Mutational analysis of a nanobody designed against a bacterial GNAT protein

The target was a bacterial acetyltransferase (GNAT) domain-containing protein.

Target sequence: MADKKDYEALFMEMHPGFFEREYIRSINEEWSYEEMILRLDEFDPDAYQKTFDSDISFGLFRGSPDELHAAVEQVIPDWVKLYDGKSRVYCGFVNGKIASFCMIEDMGEHLLEGQKIKIGGPGCVGTVPEYRNRGLGLVMVRDVTRILKEEGYDLSYIHYTGVAPWYAKLGYKTILKWNKHGIL

Starting nanobody, numbered sequentially along the chain: QVQLQESGGGLVQAGGSLRLSCAASGNILDFANAGWYRQAPGKEREFVASINADGSTKYADSVKGRFTISRDNAKNTVYLQMNSLKPEDTAVYYCAVNPALLSSRGPPPDYWGQGTQVTVSS

Folding the sequences together gives this model.
Amino acid sequence: MADKKDYEALFMEMHPGFFEREYIRSINEEWSYEEMILRLDEFDPDAYQKTFDSDISFGLFRGSPDELHAAVEQVIPDWVKLYDGKSRVYCGFVNGKIASFCMIEDMGEHLLEGQKIKIGGPGCVGTVPEYRNRGLGLVMVRDVTRILKEEGYDLSYIHYTGVAPWYAKLGYKTILKWNKHGIL
Amino acid sequence: QVQLQESGGGLVQAGGSLRLSCAASGNILDFANAGWYRQAPGKEREFVASINADGSTKYADSVKGRFTISRDNAKNTVYLQMNSLKPEDTAVYYCAVNPALLSSRGPPPDYWGQGTQVTVSS
Repeated sequence: MADKKDYEALFMEMHPGFFEREYIRSINEEWSYEEMILRLDEFDPDAYQKTFDSDISFGLFRGSPDELHAAVEQVIPDWVKLYDGKSRVYCGFVNGKIASFCMIEDMGEHLLEGQKIKIGGPGCVGTVPEYRNRGLGLVMVRDVTRILKEEGYDLSYIHYTGVAPWYAKLGYKTILKWNKHGIL
Repeated sequence: QVQLQESGGGLVQAGGSLRLSCAASGNILDFANAGWYRQAPGKEREFVASINADGSTKYADSVKGRFTISRDNAKNTVYLQMNSLKPEDTAVYYCAVNPALLSSRGPPPDYWGQGTQVTVSS
């Protein structure tokens, strides 16, 4: 069973020099964030169900980068440069228009509890403001988590979240909390 | 291009009340922590109150019991109810929002409002 020290070591391996990065040092003094995992052998995607009208669909994005960047810009303009084509993108759609988006990230192999583990995760999760409060984002994350399970990943990893209770609805669990000064 | 706009500031007598609002563009509050900060002339910006995405709140000792932070995600608005105001509460009040971000690659933005003046006369 992994403990806090095991997760601290994992974090430092995945994010070397994290607390020395200028953008981390510039965070508001009062904010803290969480790292979360879901063990994919314990994940049941069918435990979370939500039905939608026929105008809503989910899937890998295969459209133009310009369409994707326009949707991302409506949420967080600074993420546009992160949607650079290196990771697969999964979306929720309303009437064929991008309503929610995230990357399916490969985060590599790491040691946990003395075992090599394959880690992936959803990245840069967002929902276009017009389409918020319909449950699209959480279903999208469930689908990405299912894909990671099906592809043989051991963990799905949520980095740098301020909405841990939202992810917890899918069974994600907090392993570390941190602020600009370090792990708490 | 997330923008935050504070309102509700003004001049008030000591012992009075004000309610500050912070309207966010882009409906980002569902995935965010939000807070209020203030800066008096010649002083550093200081924390006043925060509300996390899960609804938990935190207050500076100087305002506990007098100020209440709340949020209405449907209206994309964060509020600061300020009661029993004192002259030392005089400051420019700033709203701040930090969206929840999932990225292995890059920095999350912190968004700040332009500020609203609160002046408490004795």

All structures and binding effects reported here are computed predictions, not experimental findings.

The first mutant, Gly26→Asn + Asn98→Gly, was predicted to be neutral for binding. It added an amide side chain to CDR1 and removed one from CDR3. Neither it nor the starting nanobody could be placed reliably on the target, and the starting design remained the running best.

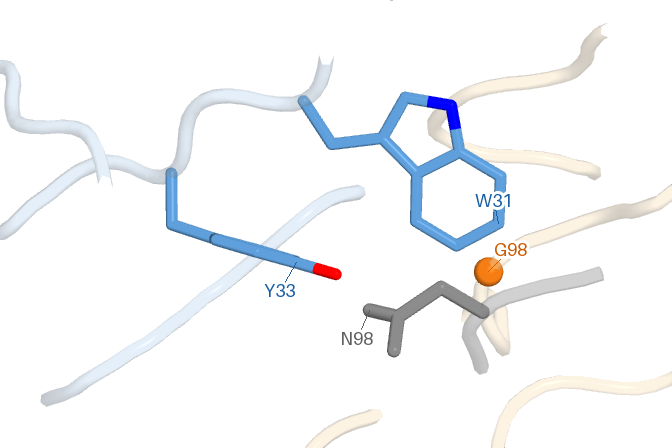
Asn98→Gly, with the old side chain in gray, the new one in orange and target Trp31 and Tyr33 in blue. The close-ups each come from a single predicted structure, whose polar contacts are dashed; the text counts only contacts that most of the models share.

Gly35→Asp + Pro107→Val came out behind the running best in the predictions. It introduced a charge in CDR1 and removed a backbone-constraining ring from CDR3. The binding mode stayed uncertain, and the loss could not be assigned to either mutation.

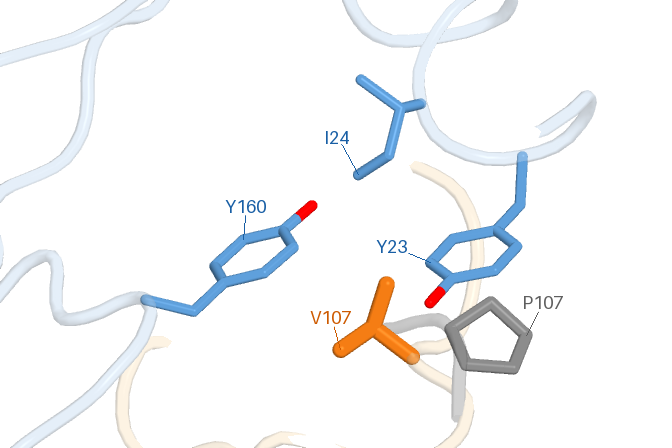
Pro107→Val with target Tyr23, Ile24 and Tyr160.

Leu101→Asn probably made no difference to modelled binding. Exchanging this hydrophobic CDR3 side chain for a polar one of similar size left the interface undefined, and the mutation was not kept.

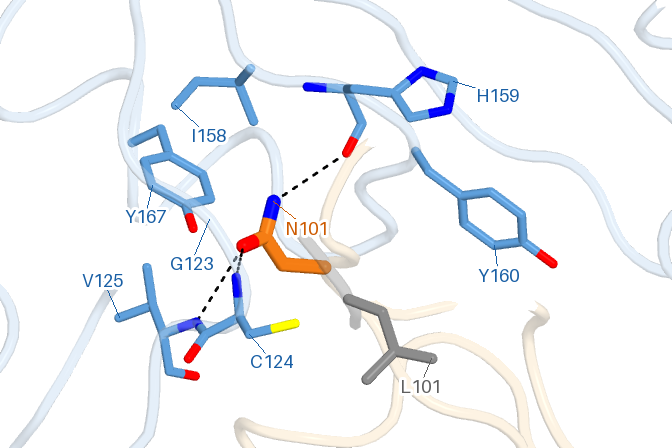
Leu101→Asn with target residues including Cys124, Val125, His159 and Tyr160.

The Ile28→Leu + Gly35→Asp mutant's engagement with the target was predicted to fade. Both mutations lay in CDR1, and no dependable contacts were available to explain the result. Both mutants carrying Asp35 had now fallen behind, suggesting that a carboxylate was poorly tolerated in place of this glycine, although neither isolated it.

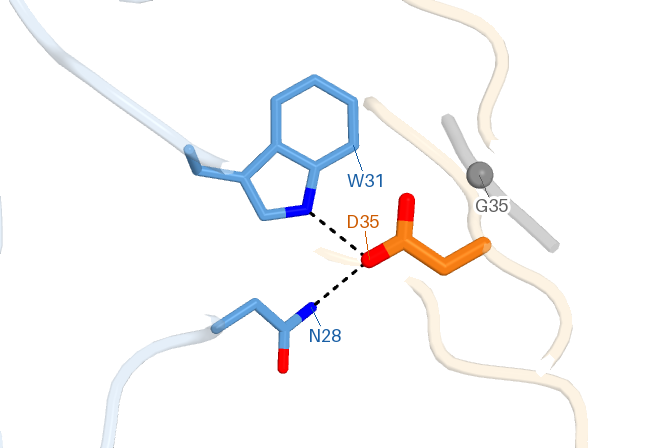
Gly35→Asp with target Asn28 and Trp31.

Once Asn98→Trp was introduced, the nanobody became a weaker predicted binder. Its placement remained unresolved. Since glycine at this CDR3 position had been part of a neutral pair, added bulk may have been harder to accommodate than loss of the amide.

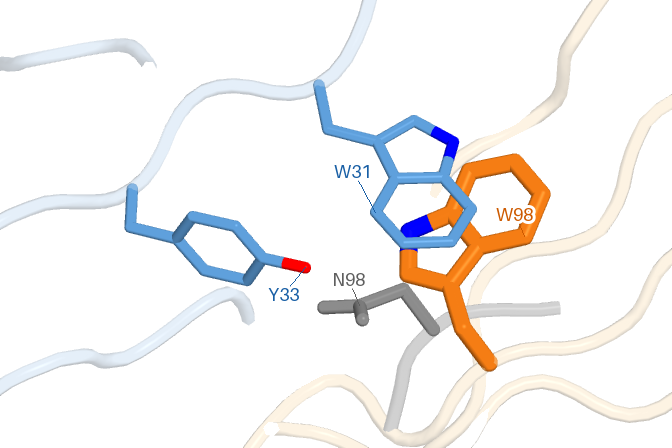
Asn98→Trp with target Trp31 and Tyr33.

Gly26→Asn + Gly35→Tyr, within CDR1, disfavored computed binding. Again no trustworthy complex emerged. Asn26 had appeared in a neutral mutant, whereas every mutant altering Gly35 had lost ground, so position 35 may have had little room for a side chain, whether charged or aromatic.

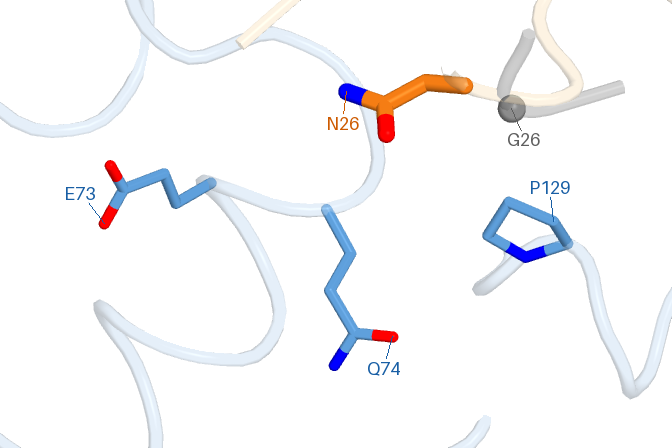
Gly26→Asn with target Glu73, Gln74 and Pro129.

Ala32→Phe + Asn33→Val was predicted to destabilize binding. The pair made adjacent CDR1 positions more hydrophobic, but the nanobody's orientation was too uncertain to link the loss to a contact.

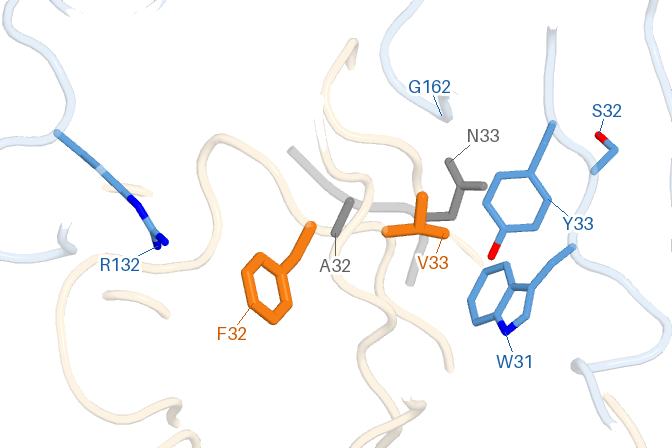
Ala32→Phe + Asn33→Val with target Trp31, Ser32, Tyr33, Arg132 and Gly162.

Asn33→Val + Asn98→Trp was computed to fall behind the running best. It replaced amides in CDR1 and CDR3 with largely nonpolar groups and gave no interpretable interface. Trp98 had been unfavorable alone and might have accounted for the result without any effect of Val33.

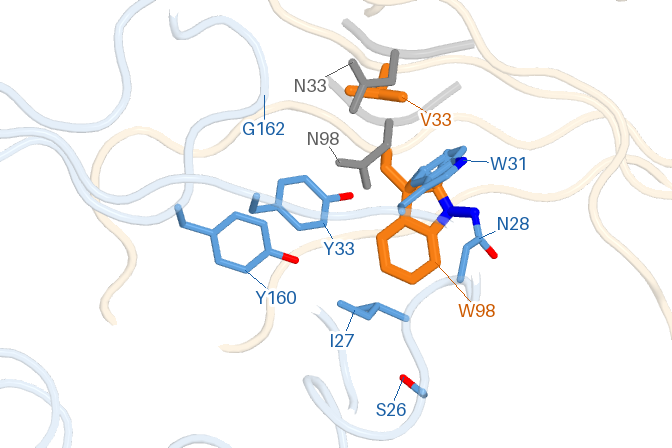
Asn33→Val + Asn98→Trp with target residues including Trp31, Tyr33, Tyr160 and Gly162.

Ala53→Met probably impaired modelled binding. A long, flexible side chain may have suited this CDR2 position less well than a methyl group, though there was no reliable structure against which to check this.

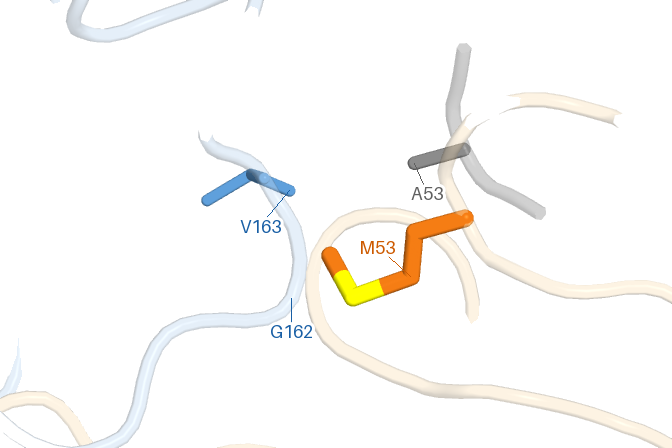
Ala53→Met with target Gly162 and Val163.

Engagement with the target was expected to weaken in the Pro109→Tyr + Tyr111→Phe mutant. One mutation exchanged a rigid CDR3 residue for an aromatic one, and the other removed a hydroxyl. The complex remained poorly defined, leaving the cause open.

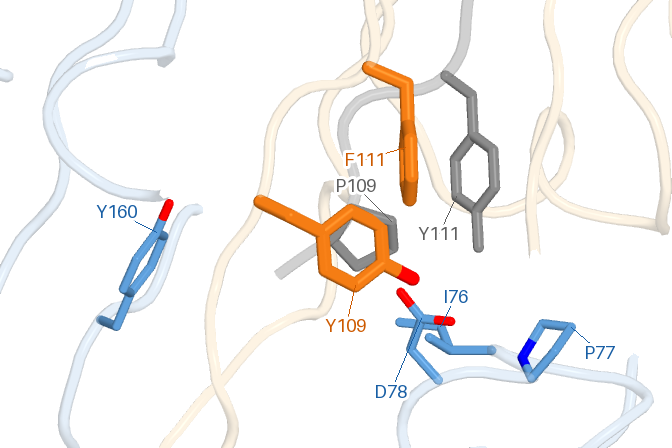
Pro109→Tyr + Tyr111→Phe with target Ile76, Pro77, Asp78 and Tyr160.

With Leu101→Tyr + Leu102→Met introduced, the nanobody was predicted to bind neither more tightly nor more weakly. An aromatic ring and a flexible thioether in place of the CDR3 leucines did not settle its position on the target. The starting design was still the running best.

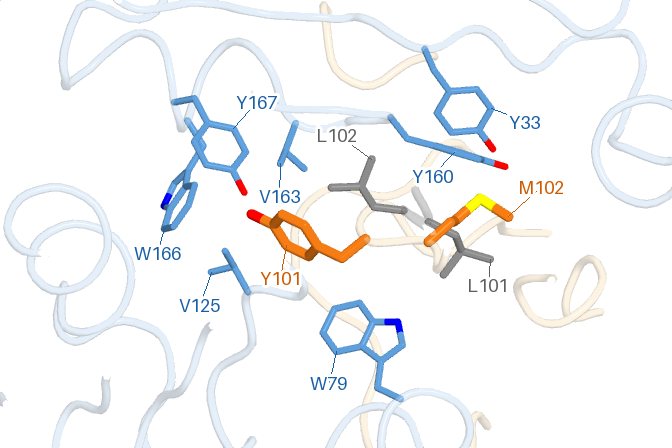
Leu101→Tyr + Leu102→Met, with the old binder superimposed on the new pose and target residues including Trp79, Val125, Tyr160 and Trp166.

Gly106→Ile, within CDR3, favored predicted binding. The nanobody now adopted a credible binding mode, in which Ile106 rested against Leu82 in a target helix. The branched side chain plausibly buried hydrophobic surface that glycine could not, and it may also have restricted the loop's motion. This mutant became the running best.

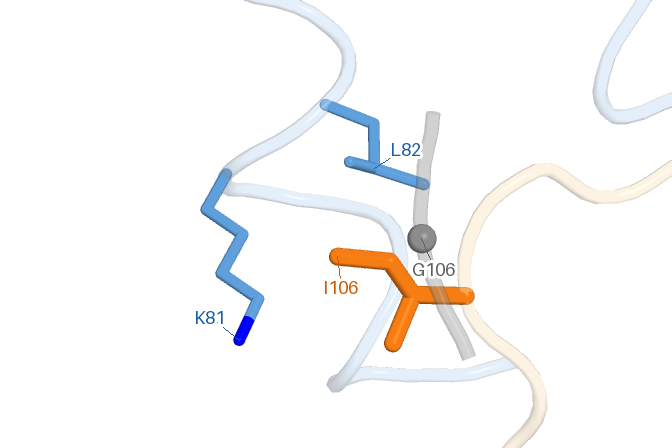
Gly106→Ile with target Lys81 and Leu82.

Ser104→Gly was neutral for computed binding. In CDR3, Ser104 had only grazed target His159, and glycine made similarly marginal contact with target Cys124, His159 and Tyr160. Elsewhere, binder Phe31 gained packing against target Trp166, and the Ile106 backbone gained a hydrogen bond to target Trp79. Binder Ala53 lost contact with target Gly162, and binder Arg105 lost its hydrogen bond to the target Leu82 backbone. These shifts may have offset one another, and serine was retained.

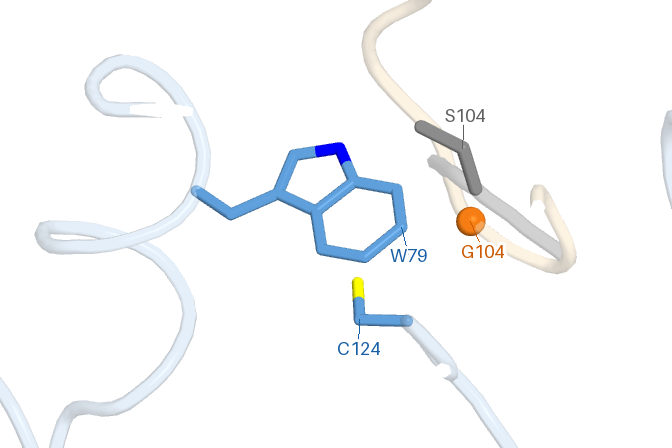
Ser104→Gly with target Trp79 and Cys124.

Leu101→Pro + Leu102→Tyr came out ahead of the running best in the predictions. In CDR3, Leu101 had lain against target Trp79. Proline instead met target Tyr33, Tyr160 and Thr161, while its backbone hydrogen-bonded to Thr161 and to the target Gly162 backbone. Leu102 had contacted target Val125 and Tyr167. Tyrosine kept Val125, reached target Val163 and Trp166, and made hydrogen bonds through its backbone to Thr161 and Tyr167.

Elsewhere, binder Lys58 gained a salt bridge with target Glu30, binder Ala96 met target Trp31, and the backbones of binder Ser104 and target His159 paired. Hydrogen bonds from binder Tyr37 to target Glu30 and from binder Arg105 to the target Leu82 backbone were lost. Proline may have shaped CDR3 to follow the target loop while tyrosine covered its hydrophobic surroundings, but their contributions were not separated. Both were carried forward with Ile106.

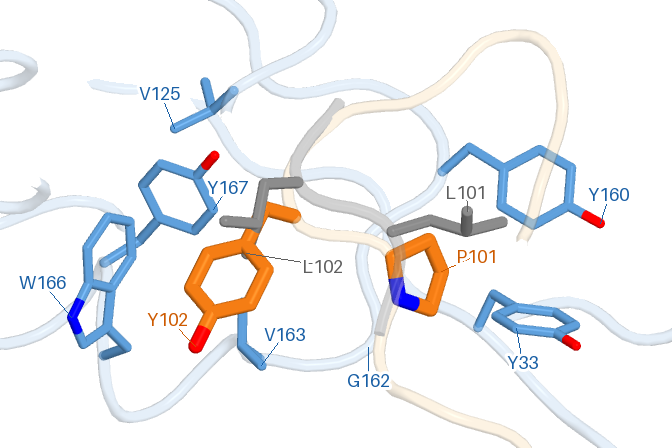
Leu101→Pro + Leu102→Tyr with target residues including Tyr33, Val125, Tyr160 and Trp166.

Asn27→Ser + Ser103→Asp was predicted to impair binding severely. Asn27 in CDR1 had packed against target Pro129. Ser103 in CDR3 had hydrogen-bonded to the target backbone, at Pro122 through its hydroxyl and at Cys124 through its own backbone. The mutant could no longer be placed with confidence and was not kept. A charged aspartate cannot donate a hydrogen bond as serine does and would be costly to bury, which offered a plausible explanation, although Ser27 may also have contributed.

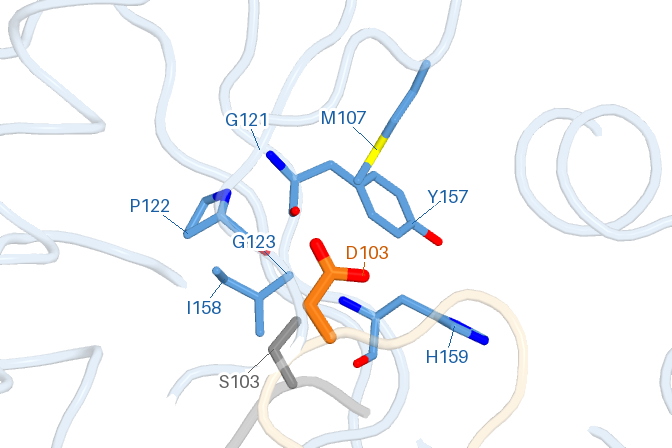
Ser103→Asp with target residues including Gly121, Pro122, Gly123 and His159.

The Pro99→Glu + Pro108→Leu mutant's predicted engagement with the target intensified greatly. In CDR3, Pro99 had made no persistent contact, and glutamate only brushed target Val75 and Ile76. Pro108 had packed against Ile76, whereas leucine reached both Ile76 and target Trp79. New hydrogen bonds between backbones joined binder Tyr102 to target Val125, and binder Ser103 and Ser104 to target Tyr160. The Tyr102 backbone gave up its bonds to target Thr161 and Tyr167, and binder Ala100 lost its packing against target Gly162.

Leucine may have covered the hydrophobic patch more fully, and removing the prolines may have freed the loop to pair with the target backbone. Neither mutation was examined alone, and both entered the running best.

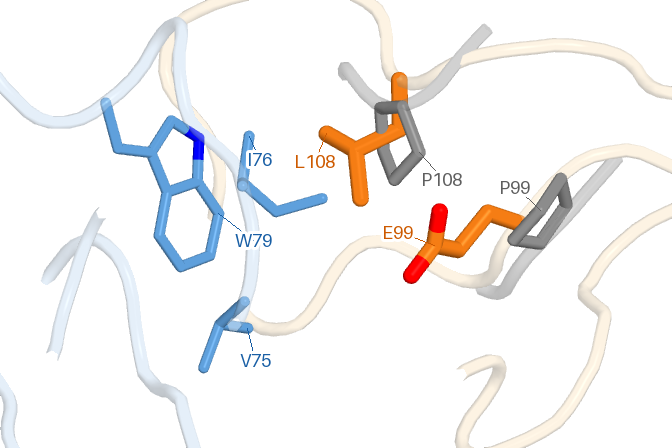
Pro99→Glu + Pro108→Leu with target Val75, Ile76 and Trp79.

Once Asn33→Arg was introduced, the nanobody became a far weaker predicted binder. Asn33 in CDR1 had lain against target Trp31 and hydrogen-bonded to the target Ser32 backbone. Arginine kept both interactions and added packing and a hydrogen bond with target Tyr33, so the local contacts did not explain the loss.

Elsewhere, hydrogen bonds from the binder Asn27 backbone to target Arg132 and from binder Asn52 to target Ser32 disappeared, as did packing of binder Ala32 against target Gly162. Binder Ala100 returned to Gly162, and the Tyr102 backbone regained its bonds to target Thr161 and Tyr167. Accommodating the long, charged side chain may have displaced the surrounding loops. Asparagine was retained.

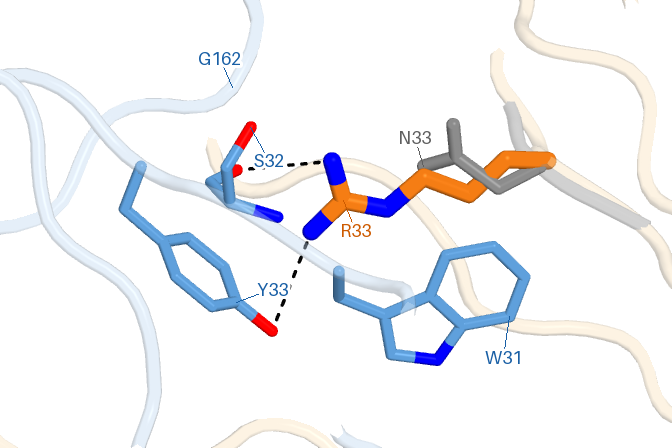
Asn33→Arg, with the old binder superimposed on the new pose and target Trp31, Ser32, Tyr33 and Gly162.

The best design overall carried Pro99→Glu + Leu101→Pro + Leu102→Tyr + Gly106→Ile + Pro108→Leu, all in CDR3. It had a confidently modelled interface and was predicted to bind far better than the starting nanobody.

Final sequence: QVQLQESGGGLVQAGGSLRLSCAASGNILDFANAGWYRQAPGKEREFVASINADGSTKYADSVKGRFTISRDNAKNTVYLQMNSLKPEDTAVYYCAVNEAPYSSRIPLPDYWGQGTQVTVSS

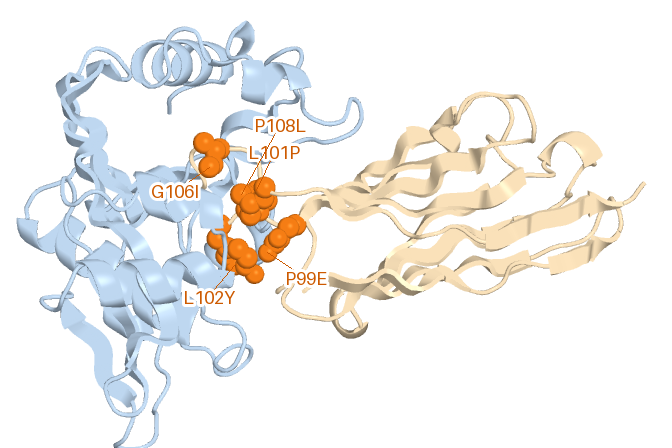
The final complex, with the target in pale blue, the binder in pale orange and side chains that differ from the start as orange spheres.

Taken together, the predictions favored a CDR3 that combined hydrophobic packing with backbone pairing. Aliphatic side chains at binder positions 106 and 108 covered target Ile76, Trp79 and Leu82. Proline at 101 fitted against target Tyr33 and the Tyr160 to Gly162 loop, and tyrosine at 102 met target Val125, Val163 and Trp166. Small residues at 103 and 104 paired with the target backbone around Cys124, His159 and Tyr160, with serine retained at both, although glycine had been tolerated at 104 in an earlier design. Around this core, binder Asn33, Asn98 and Asp110 engaged target Trp31, while binder Lys58, Asp54 and Arg105 formed salt bridges with target Glu30, Lys177 and Glu105, respectively.

The predictions disfavored arginine at binder position 33 and, in the starting design, methionine at 53 and tryptophan at 98. Less directly, because the evidence came from paired mutations, they also argued against replacing Gly35 with aspartate or tyrosine and against placing a negative charge at 103.